The target was the Impact N-terminal domain-containing protein from Metschnikowiaceae.

Target sequence: MRATGQYFRTSLRRLGTITDWYESRIVIDRKSKFQARHVPLSHPDEIPSILQQFLQQHRKLTKSASHPHIIAWRTGDLKEDSKSPAKVKKGIDDQQYKNVQQGFNDNGEKGAGSKLLEHLVQHNIINKLIIVTRWYGGSPLGPSRFRHITNTSFDSLRKAEEDIKGSN

Starting minibinder sequence: QELDEEEFQKFFKRFKSKSALEEFQDFLSDKIEYYEKNGSEGNKELLKKLYFAHQLLWLYIMFYQ

Predicted starting complex, target first:
Amino acid sequence: MRATGQYFRTSLRRLGTITDWYESRIVIDRKSKFQARHVPLSHPDEIPSILQQFLQQHRKLTKSASHPHIIAWRTGDLKEDSKSPAKVKKGIDDQQYKNVQQGFNDNGEKGAGSKLLEHLVQHNIINKLIIVTRWYGGSPLGPSRFRHITNTSFDSLRKAEEDIKGSN
Amino acid sequence: QELDEEEFQKFFKRFKSKSALEEFQDFLSDKIEYYEKNGSEGNKELLKKLYFAHQLLWLYIMFYQ
């Protein structure tokens, strides 16, 4: 399933070498393995270059992983008066961010990309590309696979918070 | 393997449009889902080939001109 068809249609943007992927711990369930990573994302046009670097730096994934890069992302600009909005139940994006673009790609794991995007929306994650790798273990997991995808993505995001705190 | 990668690239070039490649990608995704859900030990090697083909196709589509 493709989010919009806009994904990957623009020229590749130039990016410096990515060195911090904020790797989650690996979750294992019935021999399947899941690991998430994320990087900052300013514009969806950066995604092809980011994934090219990801695969170049993780060369074994093309042959070893069943689904090397299930992805979801959201980009947006912080509104100037974002501190003023009252609490609302519906999406916080409408109150804090403008020019929001978002999308996903299942990378062959049906439903996984959209579930991951739902997770990003629910937790107001912005300006990041989430990458989840699955190694299929031989047994179907059913809905549990989505839990592992979202839990590893959260673990990756938390690692970036730990790095920020440690810099002081 | 090396021969498989070159053969897939040659095969993908036969497709007349990006949308035709995307339809084939959907077909591969459906086959992967089927064999993951209904698979046995006998499907292990087939799944490995499907994952590899799907990944190569995904990359080809990403950089399609």
């Amino acid at each position: 399933m493709r989010a919009t068809g806009q994904y990957f249609r623009t020229s590749l943007r130039r990016l410096g070498t990515i060195t911090d992927w904020y790797e989650s711990r690996i979750v294992i369930d019935r021999k399947s393995k899941f690991q998430a990573r994320h990087v900052p994302l300013s514009h969806p046009d950066e995604i092809p270059s980011i994934l090219q670097q990801f695969l170049q730096q993780h060369r074994k994934l093309t042959k070893s992983a069943s689904h090397p890069h299930i992805i979801a992302w959201r980009t947006g600009d912080l509104k100037e008066d974002s501190k003023s909005p009252a609490k609302v139940k519906k999406g916080i994006d409408d109150q804090q961010y403008k020019n929001v673009q978002q999308g996903f790609n299942d990378n062959g794991e049906k439903g996984a990309g959209s579930k991951l995007l739902e997770h990003l929306v629910q937790h107001n994650i912005i300006n990041k590309l989430i990458i989840v790798t699955r190694w299929y273990g031989g047994s179907p997991l059913g809905p549990s696979r989505f839990r592992h995808i979202t839990n590893t993505s959260f673990d990756s995001l938390r690692k970036a918070e730990e790095d920020i705190k440690g810099s002081n | 393997q090396e021969l498989d990668e070159e053969e897939f690239q040659k095969f993908f070039k036969r497709f007349k449009s990006k949308s035709a490649l995307e339809e084939f990608q959907d077909f591969l995704s459906d086959k992967i889902e089927y064999y993951e859900k209904n698979g046995s030990e006998g499907n292990k090697e087939l799944l490995k080939k499907l994952y590899f083909a799907h990944q190569l196709l995904w990359l080809y589509i990403m950089f399609y001109q």

All structures and effects on binding described here were predicted rather than measured, and may be mistaken.

## Mutant 1: leucine at position 36

The first swap, E to L at position 36 in the binder's second helix, was predicted to impair binding severely. In the starting design, E36 formed a hydrogen bond with target H67, lay against target Y136 and shared a backbone hydrogen bond with that tyrosine. It also sat near target E109, a like charge. Leucine removed this possible repulsion, but its side chain could not form hydrogen bonds, and the mutant could not be placed reliably on the target. The bond to H67 may therefore have been worth more than the repulsion cost. The starting design remained the incumbent, the best design so far and the basis for the next swap.

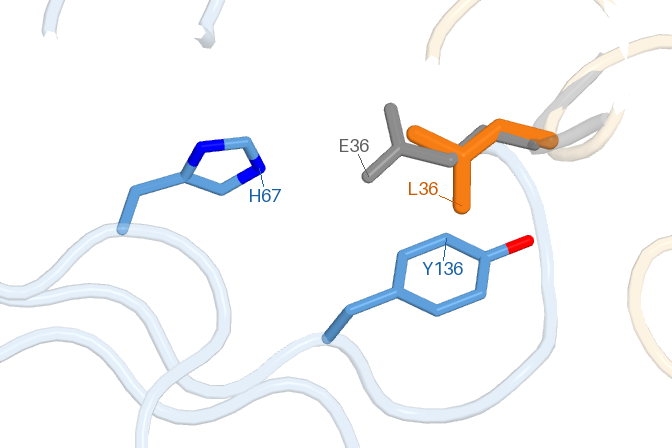
E to L at position 36, with the mutant laid onto the earlier design's pose, showing the old side chain in gray, the new one in orange and target H67 and Y136 in blue. The close-ups each come from a single predicted structure, whose polar contacts are dashed; the description keeps to bonds found in a majority of the models.

## Mutant 2: lysine at position 33

With E to K at position 33, also in the second helix, the binder ranked far below the incumbent. E33 had rested against target K110, whereas the mutant had no dependable bound arrangement. Although the original contact was not a salt bridge, reversing the charge would have brought two positive side chains together, and their repulsion was a plausible cause of the loss.

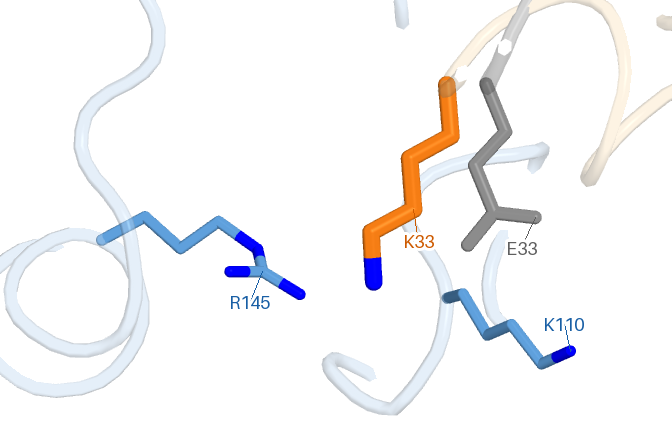
E to K at position 33, shown with target K110 and R145.

## Mutant 3: isoleucine at position 47

The swap of L to I at position 47, in the third helix, underperformed the incumbent in silico by a wide margin. L47 had packed against target Y136, and with isoleucine the binder's placement became uncertain. The two residues are equal in size and similarly hydrophobic, but isoleucine branches closer to the backbone and is less suited to a helix. The result suggested that shape mattered beside Y136, beyond hydrophobicity alone.

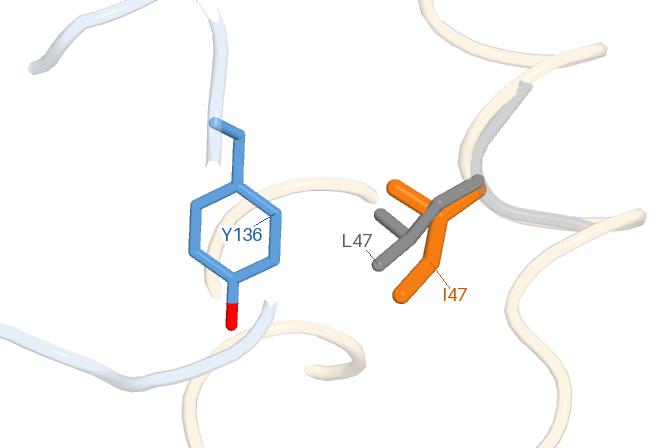
L to I at position 47 beside target Y136, with the mutant superimposed on the earlier design's pose.

## Mutant 4: arginine at position 36

Changing E to R at position 36 made the binder much less likely to bind, by the model. In principle, a positive side chain could have paired with target E109, but no convincing complex emerged to replace the one in which E36 touched target H67 and Y136. Arginine is longer than glutamate and donates hydrogen bonds where glutamate accepts them, so it probably could not reproduce that fit.

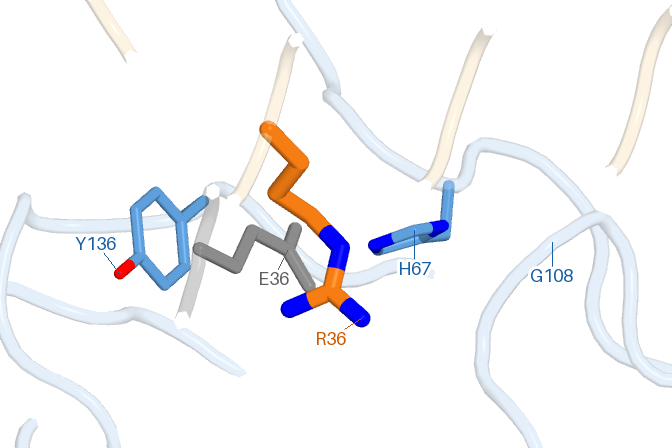
E to R at position 36, shown with target H67, G108 and Y136.

## Mutant 5: tryptophan at position 51

In the third helix, Y to W at position 51 was predicted to diminish binding sharply. Y51 had lain against target S66 and Y136, both in loops, and the mutant's position on the target was left unresolved. Tryptophan kept the aromatic character but enlarged the ring system and lacked the hydroxyl group. The space between these loops may have been too narrow for it.

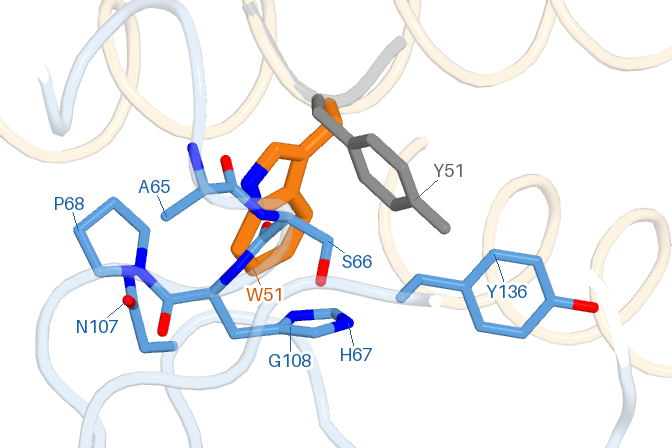
Y to W at position 51, overlaid on the earlier design's pose, with target A65, S66, H67, P68, N107, G108 and Y136.

## Mutant 6: glutamine at position 36

The mutant carrying E to Q at position 36 ranked far lower than the incumbent. Glutamine has nearly the shape of glutamate and can still form hydrogen bonds, yet the contacts with target H67 and Y136 gave way to an uncertain binding mode. Taken with leucine and arginine, this pointed to a need for the carboxylate itself, perhaps because it accepts a stronger hydrogen bond from histidine than a neutral amide does.

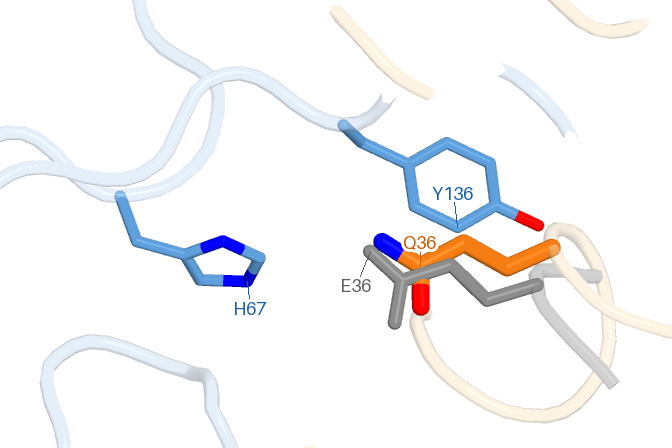
E to Q at position 36, shown with target H67 and Y136.

## Mutant 7: serine at position 54

A swap of H to S at position 54, in the third helix, was predicted to impair binding greatly. H54 had packed against N107 and G108 in a target loop, and the serine mutant yielded no trustworthy complex. Glycine leaves the backbone exposed, offering a surface on which a flat ring can lie. Serine was probably too short to reach it.

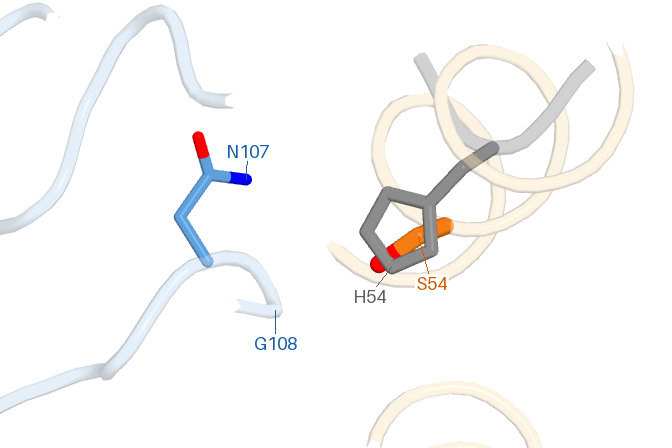
H to S at position 54, shown with target N107 and G108.

## Mutant 8: aspartate at position 25

The binder with Q to D at position 25, in the second helix, heavily underperformed in silico. Q25 had made no lasting contact with the target, yet the mutant could not be positioned with any certainty. The contacts did not explain this result. Aspartate is a poor helix former, so an effect on the binder's own fold was one possibility.

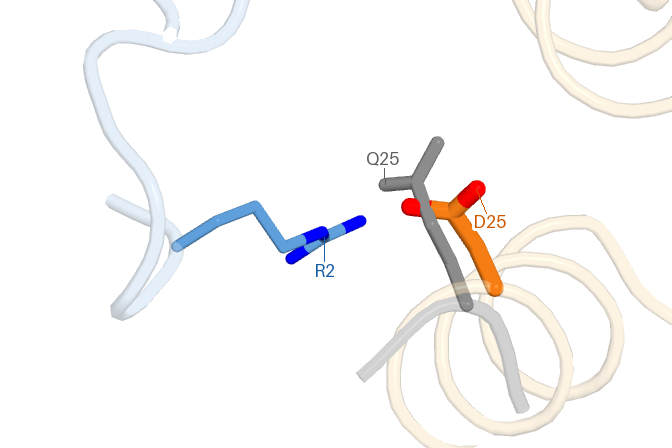
Q to D at position 25, shown with target R2.

## Mutant 9: glutamine at position 22

Predicted binding was essentially unchanged by E to Q at position 22, about a turn earlier in the same helix. Neither side chain engaged the target consistently, which suggested that the charge here mattered little to the interface. The swap was not kept, and the starting design remained the incumbent.

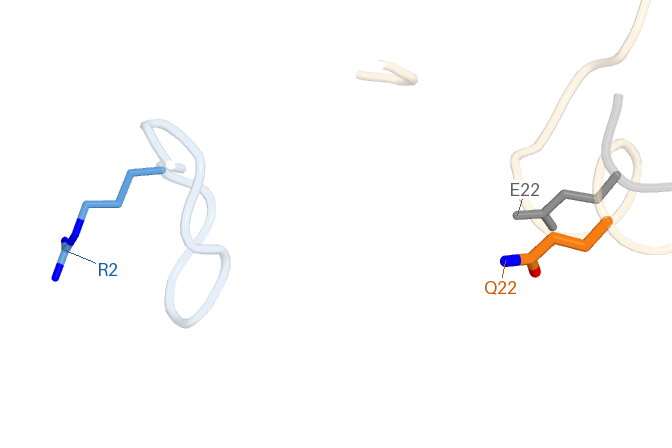
E to Q at position 22, shown with target R2.

## Mutant 10: phenylalanine at position 58

The swap of W to F at position 58, in the third helix, was predicted to improve binding. W58 had packed against target L51, H69 and N105 and formed a hydrogen bond with N105. Phenylalanine kept the same neighbours without the hydrogen bond, and elsewhere binder F52 lost its contact with target T62. Neither interaction therefore seemed essential. These losses did not account for the gain, although the smaller ring may have let the helix settle more comfortably. This mutant became the incumbent, and F58 was carried forward.

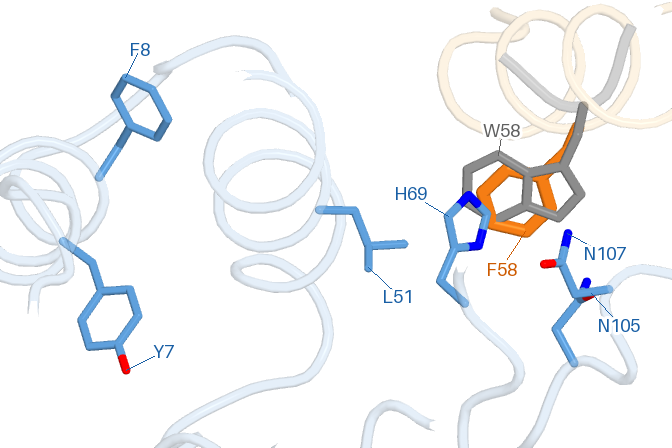
W to F at position 58, shown with target Y7, F8, L51, H69, N105 and N107.

## Mutant 11: tryptophan at position 51 alongside F58

Made on the new incumbent, Y to W at position 51 again left the binder far less likely to bind, by the model. In this background Y51 rested against target S66 but no longer steadily against Y136, and tryptophan still gave no well-defined complex. Shrinking the ring at position 58, two turns along the helix, had apparently made no room for a larger one here.

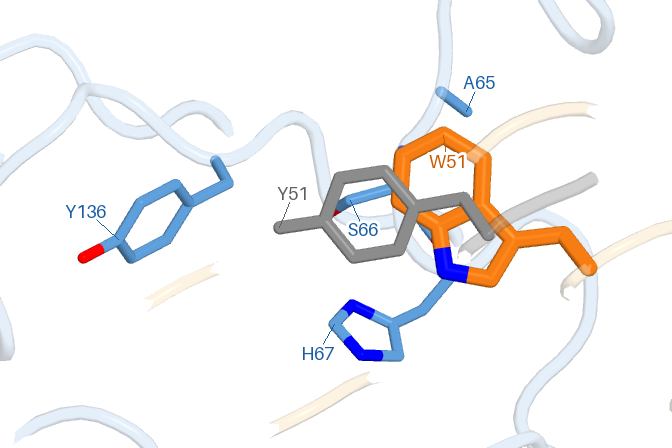
Y to W at position 51, shown with target A65, S66, H67 and Y136.

## Mutant 12: leucine at position 58

With F to L at position 58, the design ranked far lower than the incumbent. F58 had sat against target L51, H69 and N105, while the leucine mutant found no settled placement. Reducing size was thus not favorable in itself. Since both tryptophan and phenylalanine supported a modelled complex, the site seemed to need the reach and flat face of an aromatic ring, with phenylalanine the better fit.

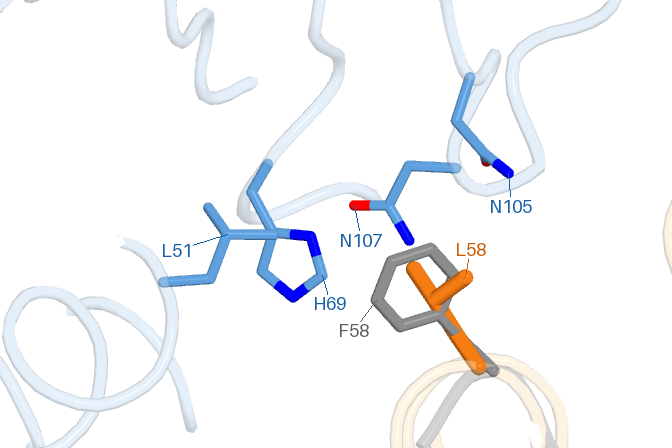
F to L at position 58, shown with target L51, H69, N105 and N107.

## Mutant 13: glutamine at position 36 alongside F58

Repeated in the F58 background, E to Q at position 36 was predicted to diminish binding drastically. The incumbent's E36 still bonded to target H67 and contacted Y136 despite the nearby E109, and the amide once more left the bound structure in doubt. The apparent need for a carboxylate held with either aromatic residue at position 58.

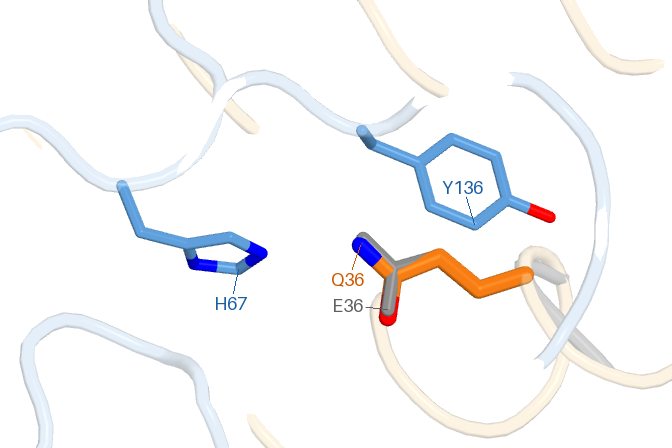
E to Q at position 36, with the mutant laid onto the earlier design's pose beside target H67 and Y136.

## Mutant 14: arginine at position 29

The mutant with S to R at position 29, in the second helix, underperformed the incumbent in silico. S29 had touched target K110. Arginine retained that contact, reached target G108 and formed a salt bridge with target D106, so the design ranked lower even as it gained interactions. The cost of immobilizing a long side chain, or of placing a positive charge beside K110, may have outweighed the salt bridge. Serine was retained.

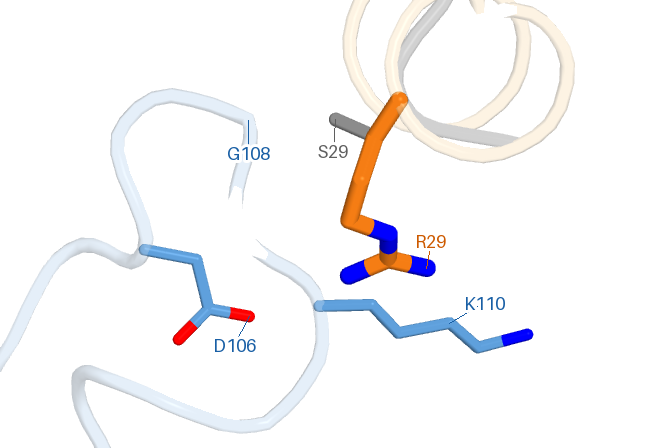
S to R at position 29, shown with target D106, G108 and K110.

## Mutant 15: lysine at position 40

In the loop between the binder's second and third helices, S to K at position 40 left the ranking about level. Neither serine nor lysine made persistent contact with the target, so the added length and charge were probably accommodated in solvent. The incumbent stayed as it was.

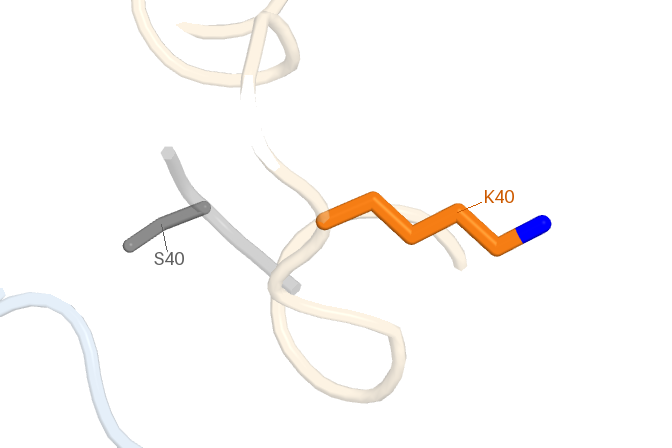
S to K at position 40, with the old binder laid onto the new pose and no target residue near enough to be drawn.

## Mutant 16: proline at position 39

In the same loop, G to P at position 39 was predicted to boost binding. Glycine had no stable contact with the target, whereas proline packed against target P140. This small nonpolar contact could have supplied the gain. Proline also restricts the backbone far more than glycine and may have held the loop near its bound shape, although the two effects could not be separated. The mutant became the incumbent.

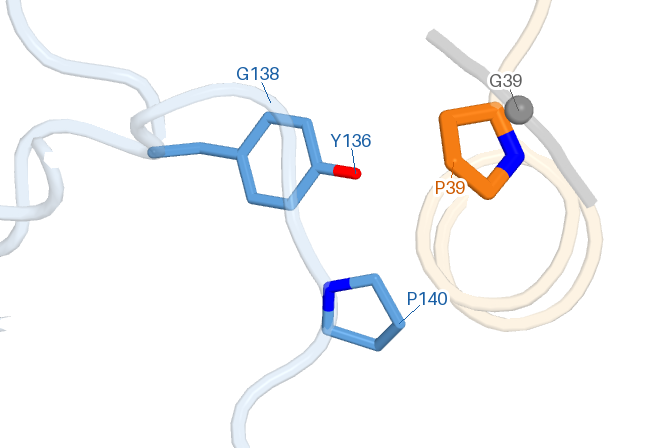
G to P at position 39, shown with target Y136, G138 and P140.

## The resulting design and the target's preferences

The best design overall was mutant 16, which combined W to F at position 58 with G to P at position 39. It ranked far higher than the starting design, and its interface was predicted with confidence.

Final sequence: QELDEEEFQKFFKRFKSKSALEEFQDFLSDKIEYYEKNPSEGNKELLKKLYFAHQLLFLYIMFYQ

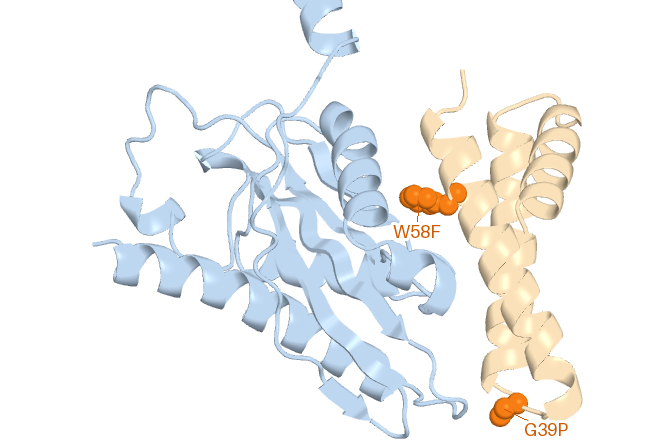
The whole final complex, with the target in pale blue, the binder in pale orange and the side chains that differ from the start as orange spheres.

Along the binder's third helix, the predictions favored side chains of closely matched shape. Phenylalanine was preferred at position 58, against target L51, H69 and N105. Leucine was favored at position 47 against target Y136, tyrosine at 51 against target S66, and histidine at 54 against target N107 and G108. In the final model, binder Q55 also formed a hydrogen bond with target H69, while binder L59, M62 and F63 covered the helical patch formed by target P48, L51, Q52 and L55. Those positions were not varied, so their preferences remained untested.

In the second helix and the following loop, the predictions favored acidic residues and a proline. Glutamate at position 36, bonded to target H67 and lying against Y136, far outranked every replacement tried despite the like charge nearby. Target K110 was met by binder E33 and by a salt bridge from binder D30, which was not varied. Proline at position 39 extended the interface to target P140.

The predictions argued against removing the carboxylate at position 36, placing positive charge near target K110 at positions 29 or 33, and introducing isoleucine at 47 or aspartate at 25. They also disfavored enlarging the ring at position 51 or giving up the rings at 54 and 58. The charge changes tried at positions 22 and 40, which lacked steady contacts, made little predicted difference.